Engineer: A tryptophan stands out on the helical part of this site, near a β-strand. The target is a DUF5615 family PIN-like protein from Thermomicrobium sp.

Its sequence, possibly a single domain, is: MQRTAGSPHVLAFLRDESAPKPLADWLERRGHRVVSLTELLPPGSPDDAVVAVAAREALIVLTCDQHFRDRQRHQHVAFLVLDIRPPQELIAIMERVVELIEAHSSWCQRNDHPFRATLTRNKYTVCR

The starting 64-residue minibinder is: MKKRIVRFIAEVEDDGKRRFAKELIVDPNSADAPDRIEKFFEYLFARADEDYTINITAEEIEEE

Predicted structure:
């Protein structure tokens, strides 16, 4: 069986330019998928186009742009919003919680539930 | 050698009011960690109301 119940969960992100490349590289080295937004949309594409592409491709928007948290505008977008700088601190904080994020995404995928979260230095916030 | 143990504390809010909290203490490198953390989320989502926010803090605990 090529995909077994014991296989590690793979996170799949759509990274915009605000999310640092070193973080994307770190995630890829851990075995996760990170698609750069410019592979799918022209530069300067509006947030609605980003949301539509992420939904179509089943990707989690990886961004520092807190506007994706707005439930009134982006009701069903999957996102991980990062409120941490500089990139070196991001990776250290991600290392502390990556297993939490992986399990959260795994549960969401199994239950057809939107992945919506914000990561700060001090906490991981799961949003409806 | 110190063993890495993490305390995850989730505080679930509904309409801006704290409803409950749940703790998970786990070694994230252990073979059962993915299952234990996923069950932690199952517990939280089963008890959260429609308009939830779940705030999770992580504290690394060192054992000697």
């Amino acid at each position: 069986m090529q995909r077994t119940a014991g296989s590690p969960h793979v996170l799949a992100f759509l990274r915009d330019e605000s999310a640092p490349k070193p973080l994307a590289d770190w995630l890829e080295r851990r075995g996760h998928r990170v698609v750069s937004l410019t592979e799918l949309l022209p530069p300067g594409s509006p947030d609605d186009a980003v949301v539509a592409v992420a939904a179509r491709e089943a990707l989690i928007v990886l961004t520092c742009d807190q506007h994706f948290r707005d439930r009134q505008r982006h009701q069903h977008v999957a996102f991980l919003v990062l409120d941490i700088r500089p990139p070196q601190e991001l990776i250290a904080i991600m290392e502390r919680v990556v297993e939490l994020i992986e399990a959260h995404s795994s549960w969401c995928q199994r239950n057809d539930h939107p992945f919506r979260a914000t990561l700060t230095r001090n906490k991981y916030t799961v949003c409806r | 050698m110190k063993k890495r143990i993490v305390r995850f504390i989730a505080e679930v809010e509904d309409d801006g009011k704290r409803r409950f909290a749940k703790e998970l203490i786990v070694d994230p490198n252990s073979a059962d960690a993915p299952d234990r953390i996923e069950k932690f989320f199952e517990y939280l989502f089963a008890r959260a109301d429609e308009d939830y926010t779940i705030n999770i803090t992580a504290e690394e605990i060192e054992e000697e």

How do they meet?

Analyst: All structures and binding changes here are computed, not measured. The binder's helix lays Ile37, Phe41 and Phe45 across target Leu100, Ala103, His104 and that tryptophan, Trp107. Its third strand pairs with the target's strand, Ile54 bonding to target Val126 and Ile56 to target Tyr124 through their backbones. This is our first working design.

Engineer: What do the binder replacements Glu38Gln, Phe41Tyr and Phe45Leu do?

Analyst: They are predicted to diminish binding greatly. All sit on the helix. Gln38 loses a hydrogen bond to target Ser106 and a salt bridge to Arg110, Tyr41 leaves target Leu100, Ala103 and Trp107, and Leu45 touches only Trp107. The blame cannot be divided.

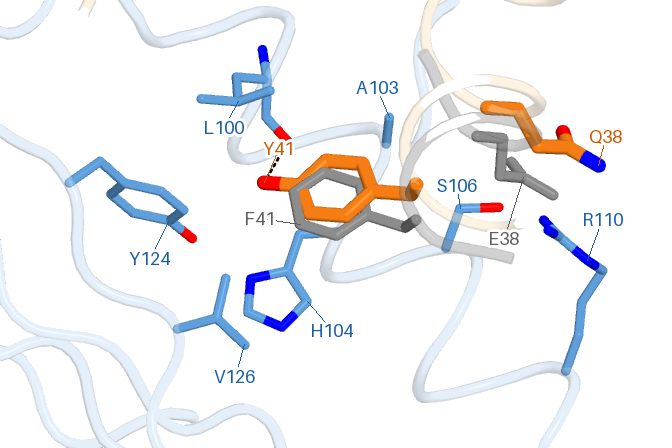
Phe41Tyr and Glu38Gln near target His104 and Arg110, with old side chains gray, new ones orange and target residues blue. These views use one predicted model apiece and draw its polar contacts as dashes; the description keeps to bonds found in a majority of the models.

Engineer: And Tyr52Met with Ile54Leu, on the third strand?

Analyst: That mutant is a poorer predicted binder. The tyrosine lies against target Val126, Cys127 and Arg128, whereas flexible methionine finds no lasting partner. Leu54 retains isoleucine's contacts, so the missing ring is the visible suspect.

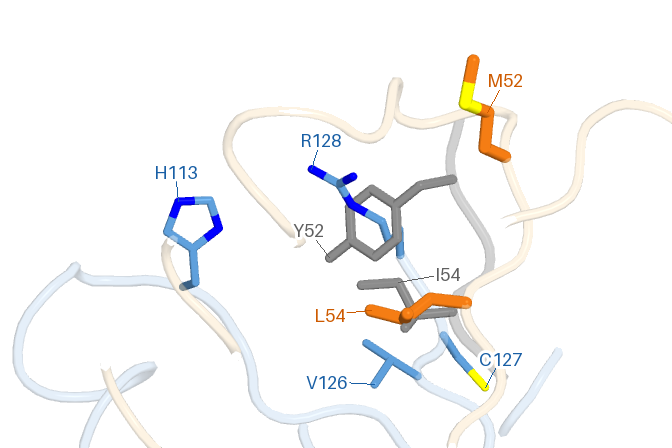
Ile54Leu and Tyr52Met beside target Val126, Cys127 and Arg128.

Engineer: How about Arg4Ala, Glu42Arg and Phe45Leu?

Analyst: The modelled interaction gets much weaker. Binder loop residue 4 gives up a salt bridge to target Glu99 and a hydrogen bond to the Arg96 backbone. Position 42 now only grazes target Trp107, and Leu45 loses target His104, His113 and Val126.

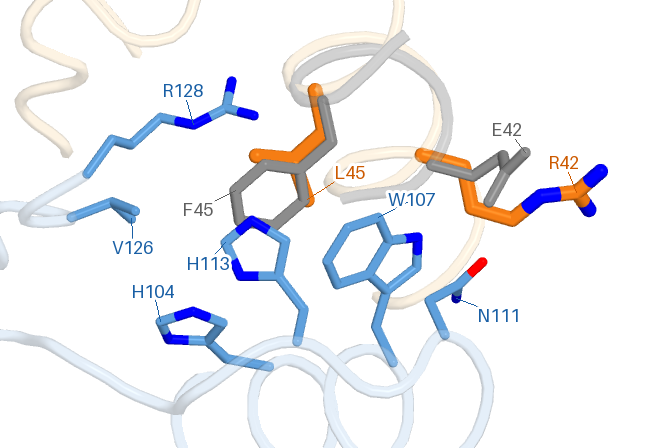
Phe45Leu and Glu42Arg near target His104 and Trp107.

Engineer: What of Glu38Val with Glu42Asp?

Analyst: Predicted binding is about the same. Val38 trades polar bonds for packing against target Ala103 and Trp107, while the shorter Asp42 hardly reaches that tryptophan. Nonpolar contact may offset the lost bonds.

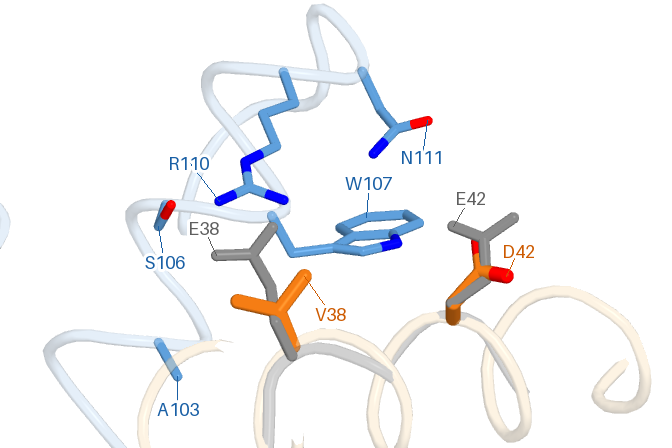
Glu38Val and Glu42Asp near target Ala103, Trp107 and Arg110.

Engineer: And Glu42Leu with Ile54Leu?

Analyst: This is expected to be a far weaker binder. Both leucines keep the old partners, target Trp107 and Val126 respectively, so local contacts don't explain it. Elsewhere, binder Arg4 and Glu38 lose hydrogen bonds, and Phe41 leaves target Trp107.

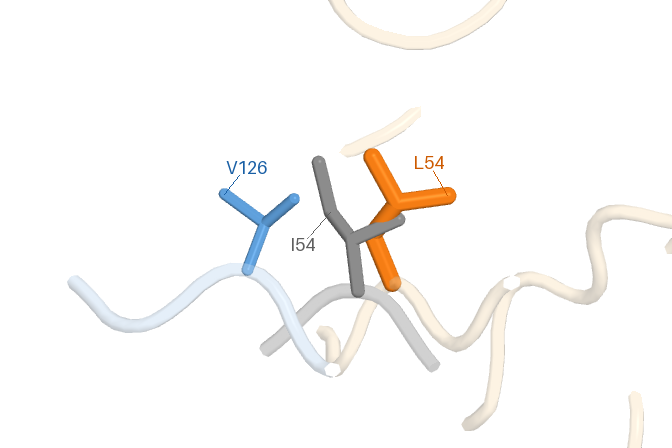
Ile54Leu beside target Val126.

Engineer: What happens with Arg4Glu, Glu38Gln and Ile56Arg?

Analyst: The mutant is far inferior by the score, and its placement is too uncertain to read contacts from. Plausibly, Glu4 repels target Glu99, and Arg56 brings a charge where isoleucine nestles against target Leu100 and Tyr124.

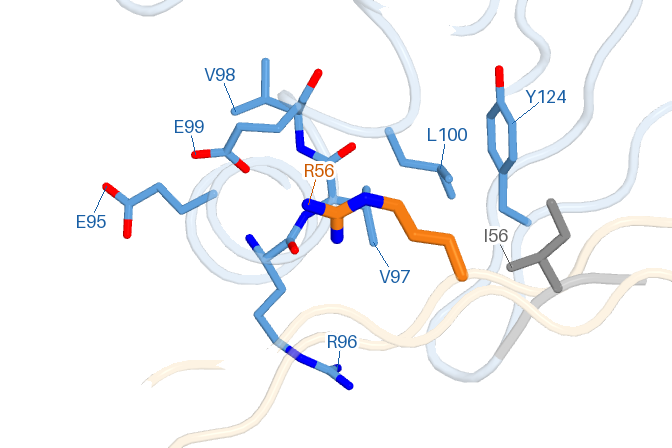
Ile56Arg near target Leu100 and Tyr124, with the mutant overlaid on the working design's pose.

Engineer: Glu38Gln, Asp51Asn and Ile54Leu?

Analyst: Together they make a much poorer predicted binder. The neutral amides remove salt bridges from position 38 to target Arg110 and from loop position 51 to target Arg71, although Gln38 does hydrogen-bond to Arg110. Leu54 again preserves the strand pairing.

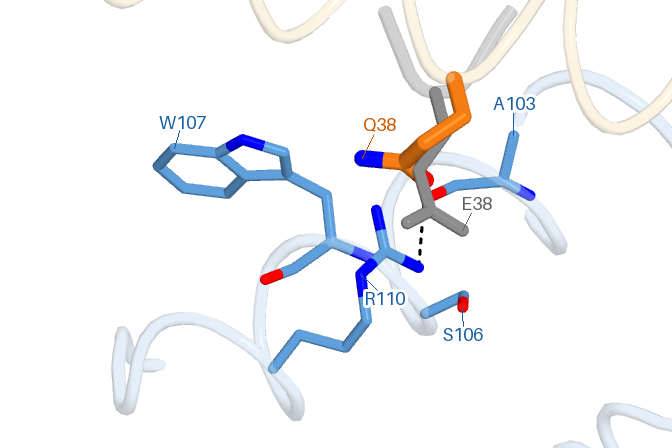
Glu38Gln beside target Ser106 and Arg110.

Engineer: How do Ile37Leu, Phe45Leu and Tyr52Phe fare?

Analyst: They come out roughly level by the score. Leu37 retains only target Glu99, Leu45 only target Trp107, and Phe52 just brushes target Arg128. Binder Phe41 gains target Tyr124, which might compensate. Evidently Leu45 is tolerable in some company.

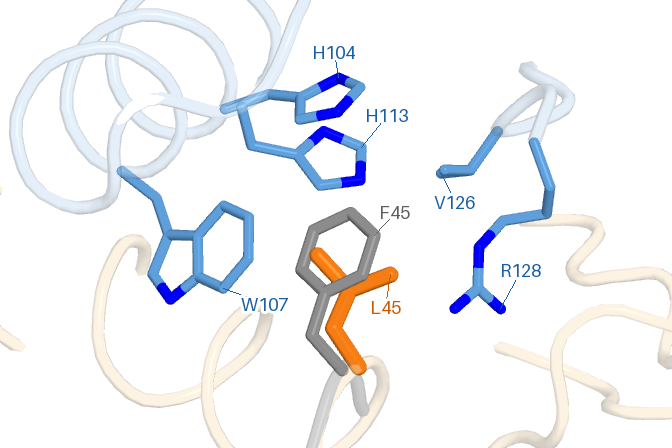
Phe45Leu among target His104, Trp107 and His113.

Engineer: What about Arg4Pro, Phe45Val and Ile56Phe?

Analyst: The modelled interaction gets weaker, and the binder shifts. Pro4 loses arginine's polar links, and Val45 covers less than the ring it replaces. Phe56 bonds to the backbone of target Asn122 instead of Tyr124, suggesting that it fits the original spot poorly.

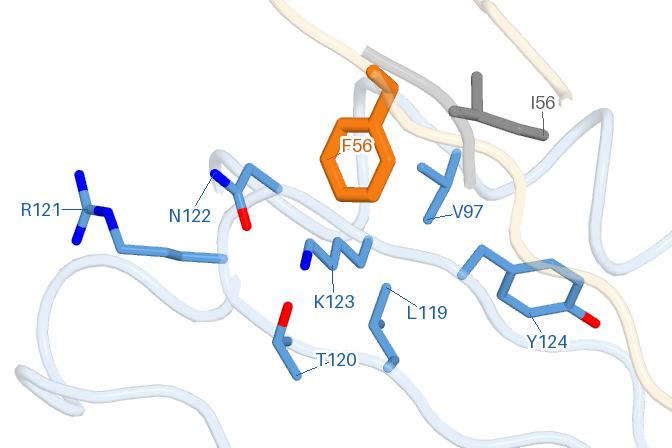
Ile56Phe near target Val97 and Asn122, with the old binder overlaid on the new pose.

Engineer: And Ile37Lys, Phe45Leu and Glu60Arg?

Analyst: These are predicted to diminish binding sharply. Lys37 gains a salt bridge to target Glu99 but abandons Leu100 and Ala103, while binder Arg4 loses its own bridge to that glutamate, perhaps through competition. Leu45 touches target Trp107 and Arg128, and strand position 60 remains marginal.

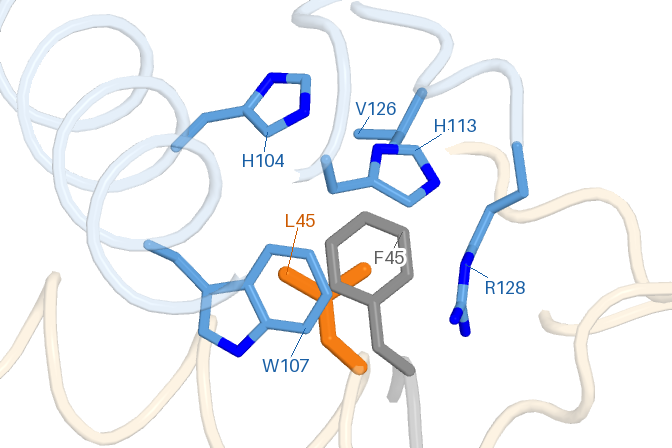
Phe45Leu near target Trp107 and Arg128.

Engineer: Asn29Leu, Phe45Val and Glu50Arg?

Analyst: Predicted binding hardly moves. Loop position 29 still only skims target Glu99, and Val45 keeps just target Trp107. Arg50 brings a like charge near target Arg128, yet their hydrogen bond survives, presumably because it uses the binder's backbone.

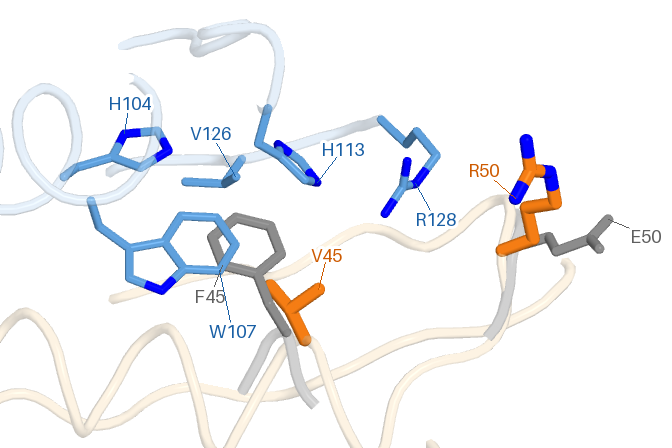
Phe45Val and Glu50Arg near target Trp107 and Arg128.

Engineer: What comes of Pro34His with Asp49Lys?

Analyst: They are predicted to boost binding, and this mutant becomes the working design. On the helix, proline scarcely meets target Ala103, whereas histidine rests against target Pro8 and Ala103 and hydrogen-bonds to Ser106. Loop residue Lys49 has no stable contact, so the larger, polar ring is the likelier cause, though it isn't isolated.

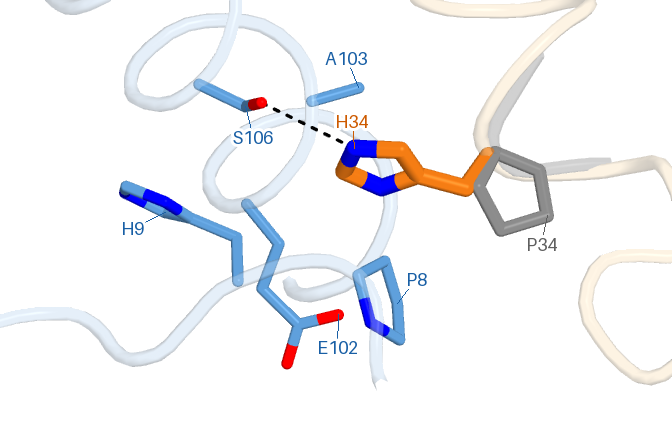
Pro34His among target Pro8, Ala103 and Ser106.

Engineer: From there, what do Glu50Tyr and Ile54Tyr do?

Analyst: The result is inferior by the score. Tyr50 forfeits the backbone hydrogen bond and salt bridge that glutamate makes with target Arg128 in the working design. Tyr54 stays paired with target Val126 and reaches Arg128, but binder His34 slips off target Pro8.

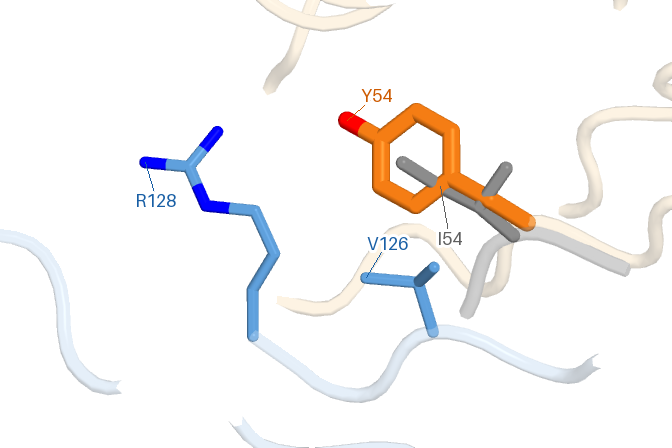
Ile54Tyr beside target Val126 and Arg128.

Engineer: And Phe8Ile, Glu38Tyr and Glu50Arg?

Analyst: This is a comparable predicted binder. Ile8, on the first strand, still meets target Leu100. Tyr38 lies along target Ser106, Trp107 and Arg110, perhaps making up for glutamate's polar bonds. Arg50 loses the salt bridge to target Arg128 but keeps the backbone bond.

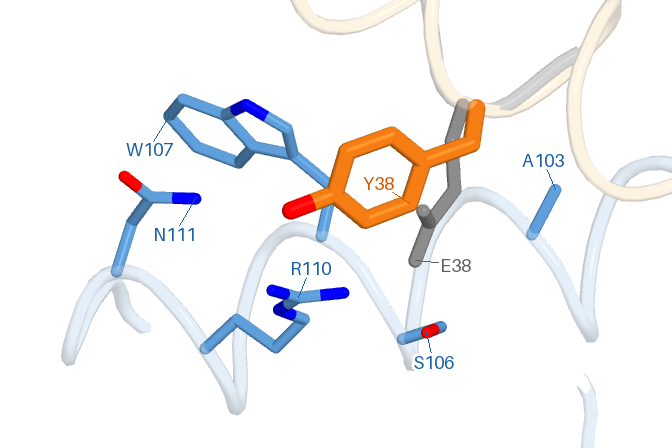
Glu38Tyr beside target Ser106, Trp107 and Arg110.

Engineer: How about Glu42Gly with Asn55Asp?

Analyst: The modelled interaction is essentially unchanged. Position 42 is already marginal at target Trp107. On the strand, Asp55 keeps the hydrogen bond to target Thr125 and adds a salt bridge to Lys123, with no net gain for the pair.

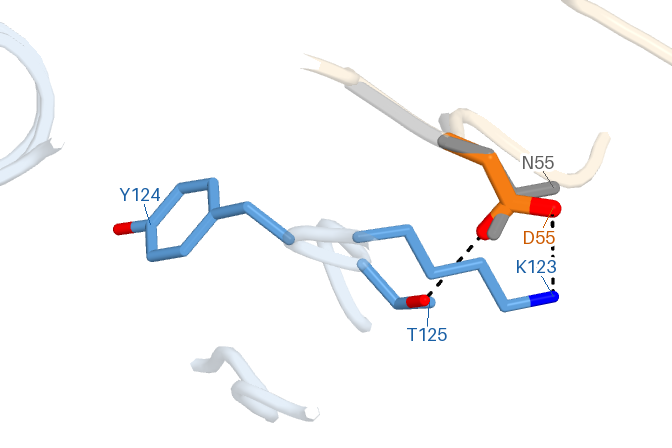
Asn55Asp near target Lys123 and Thr125.

Engineer: Phe45Val with Tyr52Ala?

Analyst: That is expected to be a weaker binder. Val45 holds only target Trp107, and Ala52 loses tyrosine's hydrogen bond to target His113 and nearly all its packing. Since Val45 is tolerated in an earlier mutant, the cost probably comes from losing Tyr52, or both rings together.

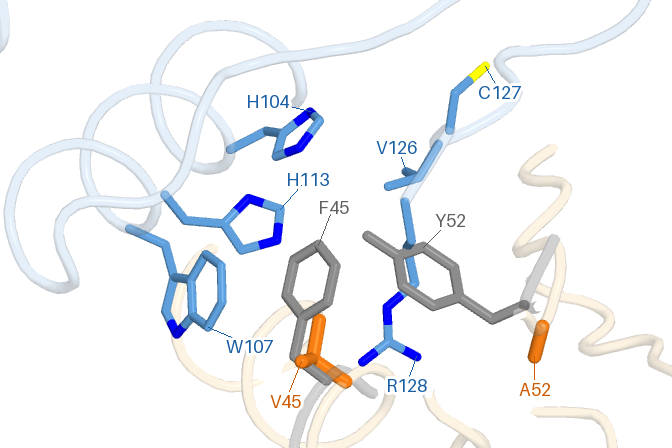
Phe45Val and Tyr52Ala near target Trp107, His113 and Val126.

Engineer: What about Glu38Ile, Phe45Met and Ile56Leu?

Analyst: The modelled interaction gets far weaker. Ile38 keeps its packing without the polar bonds, and Met45 leaves target His104 and His113. Leu56 pairs with target Asn122 instead of Tyr124, while binder Ile54 loses its backbone bond to target Val126. Disturbed strand pairing is a plausible cause.

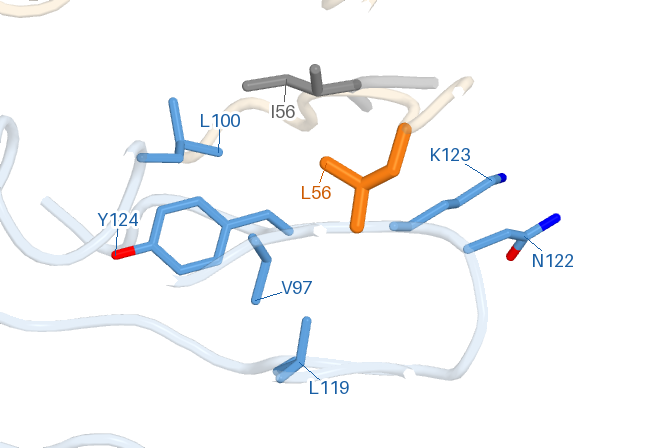
Ile56Leu near target Asn122 and Tyr124, with the old binder overlaid on the new pose.

Engineer: And Glu42Leu, Phe45Tyr and Ile56Val?

Analyst: By the score, it is about a tie. Leu42 leans on target Trp107, and Tyr45 keeps the ring's contacts while hydrogen-bonding to target His104. Val56 preserves packing against target Leu100 and pairing with Tyr124, perhaps because valine, like isoleucine, is β-branched and suits strands.

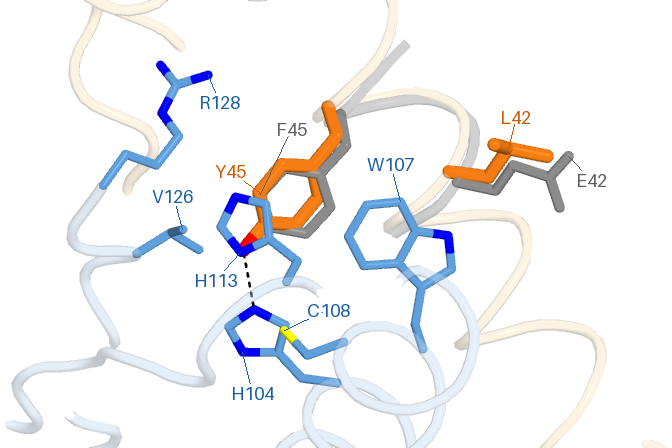
Phe45Tyr and Glu42Leu near target His104 and Trp107.

Engineer: What do Lys2Pro, Pro28Val and Glu38Val do?

Analyst: They give a better predicted binder and are carried forward. In the loops, position 2 still has no lasting contact, and Val28 meets target Glu99 as proline does. Val38 sheds polar bonds but stays against target Ala103 and Trp107, while binder His34 gains target Glu102. Val38 also appears in an earlier tie, and the contacts don't settle which replacement helps.

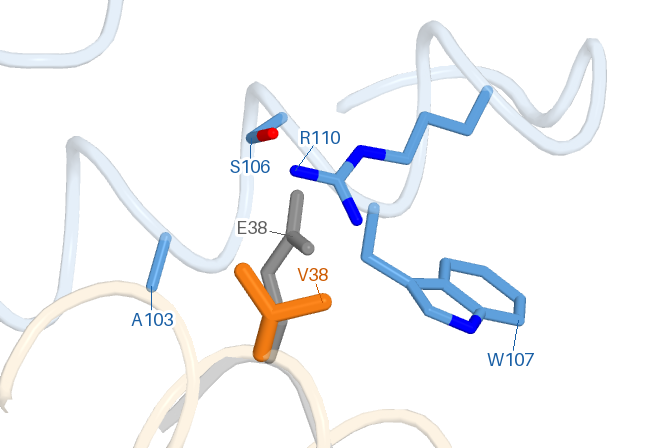
Glu38Val beside target Ala103 and Trp107.

Engineer: Which design is best overall?

Analyst: That one, a better predicted binder than the start, with a confidently modelled interface. It carries Lys2Pro, Pro28Val, Pro34His, Glu38Val and Asp49Lys.

Its sequence is: MPKRIVRFIAEVEDDGKRRFAKELIVDVNSADAHDRIVKFFEYLFARAKEDYTINITAEEIEEE

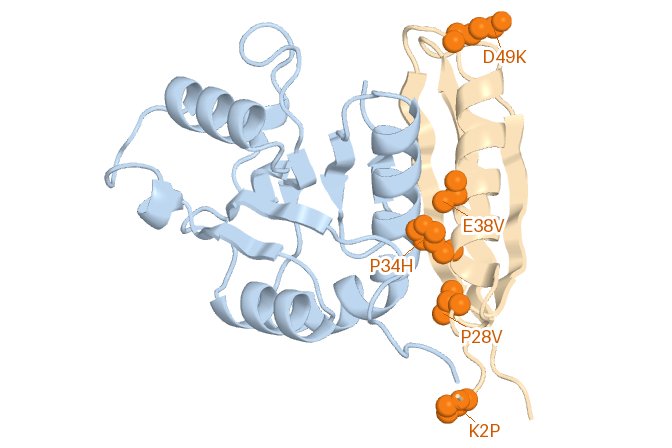
The whole final complex, target pale blue and binder pale orange, with side chains that differ from the start as orange spheres.

Engineer: So what does this target want from a binder?

Analyst: The replacements come in groups, so these are inferences. The predictions favor a nonpolar helix face, with binder Ile37, Phe41 and Phe45 covering target Leu100, Ala103, His104 and Trp107. They also favor histidine at binder position 34, reaching target Pro8 and Ser106. Position 38 needs no charge, accepting valine or tyrosine. Position 45 accepts tyrosine, but smaller residues only sometimes.

On the binder's strand, they favor an aromatic ring at 52, isoleucine at 54 and isoleucine or valine at 56, preserving backbone pairing with target Val126 and Tyr124. In the loops, they favor keeping Arg4 near target Glu99 and the backbone of position 50 bonded to target Arg128.

The choices to avoid appear only in poorer predicted binders: notably any replacement of Arg4, lysine at 37, glutamine at 38, methionine or alanine at 52, leucine or tyrosine at 54, and leucine, phenylalanine or arginine at 56.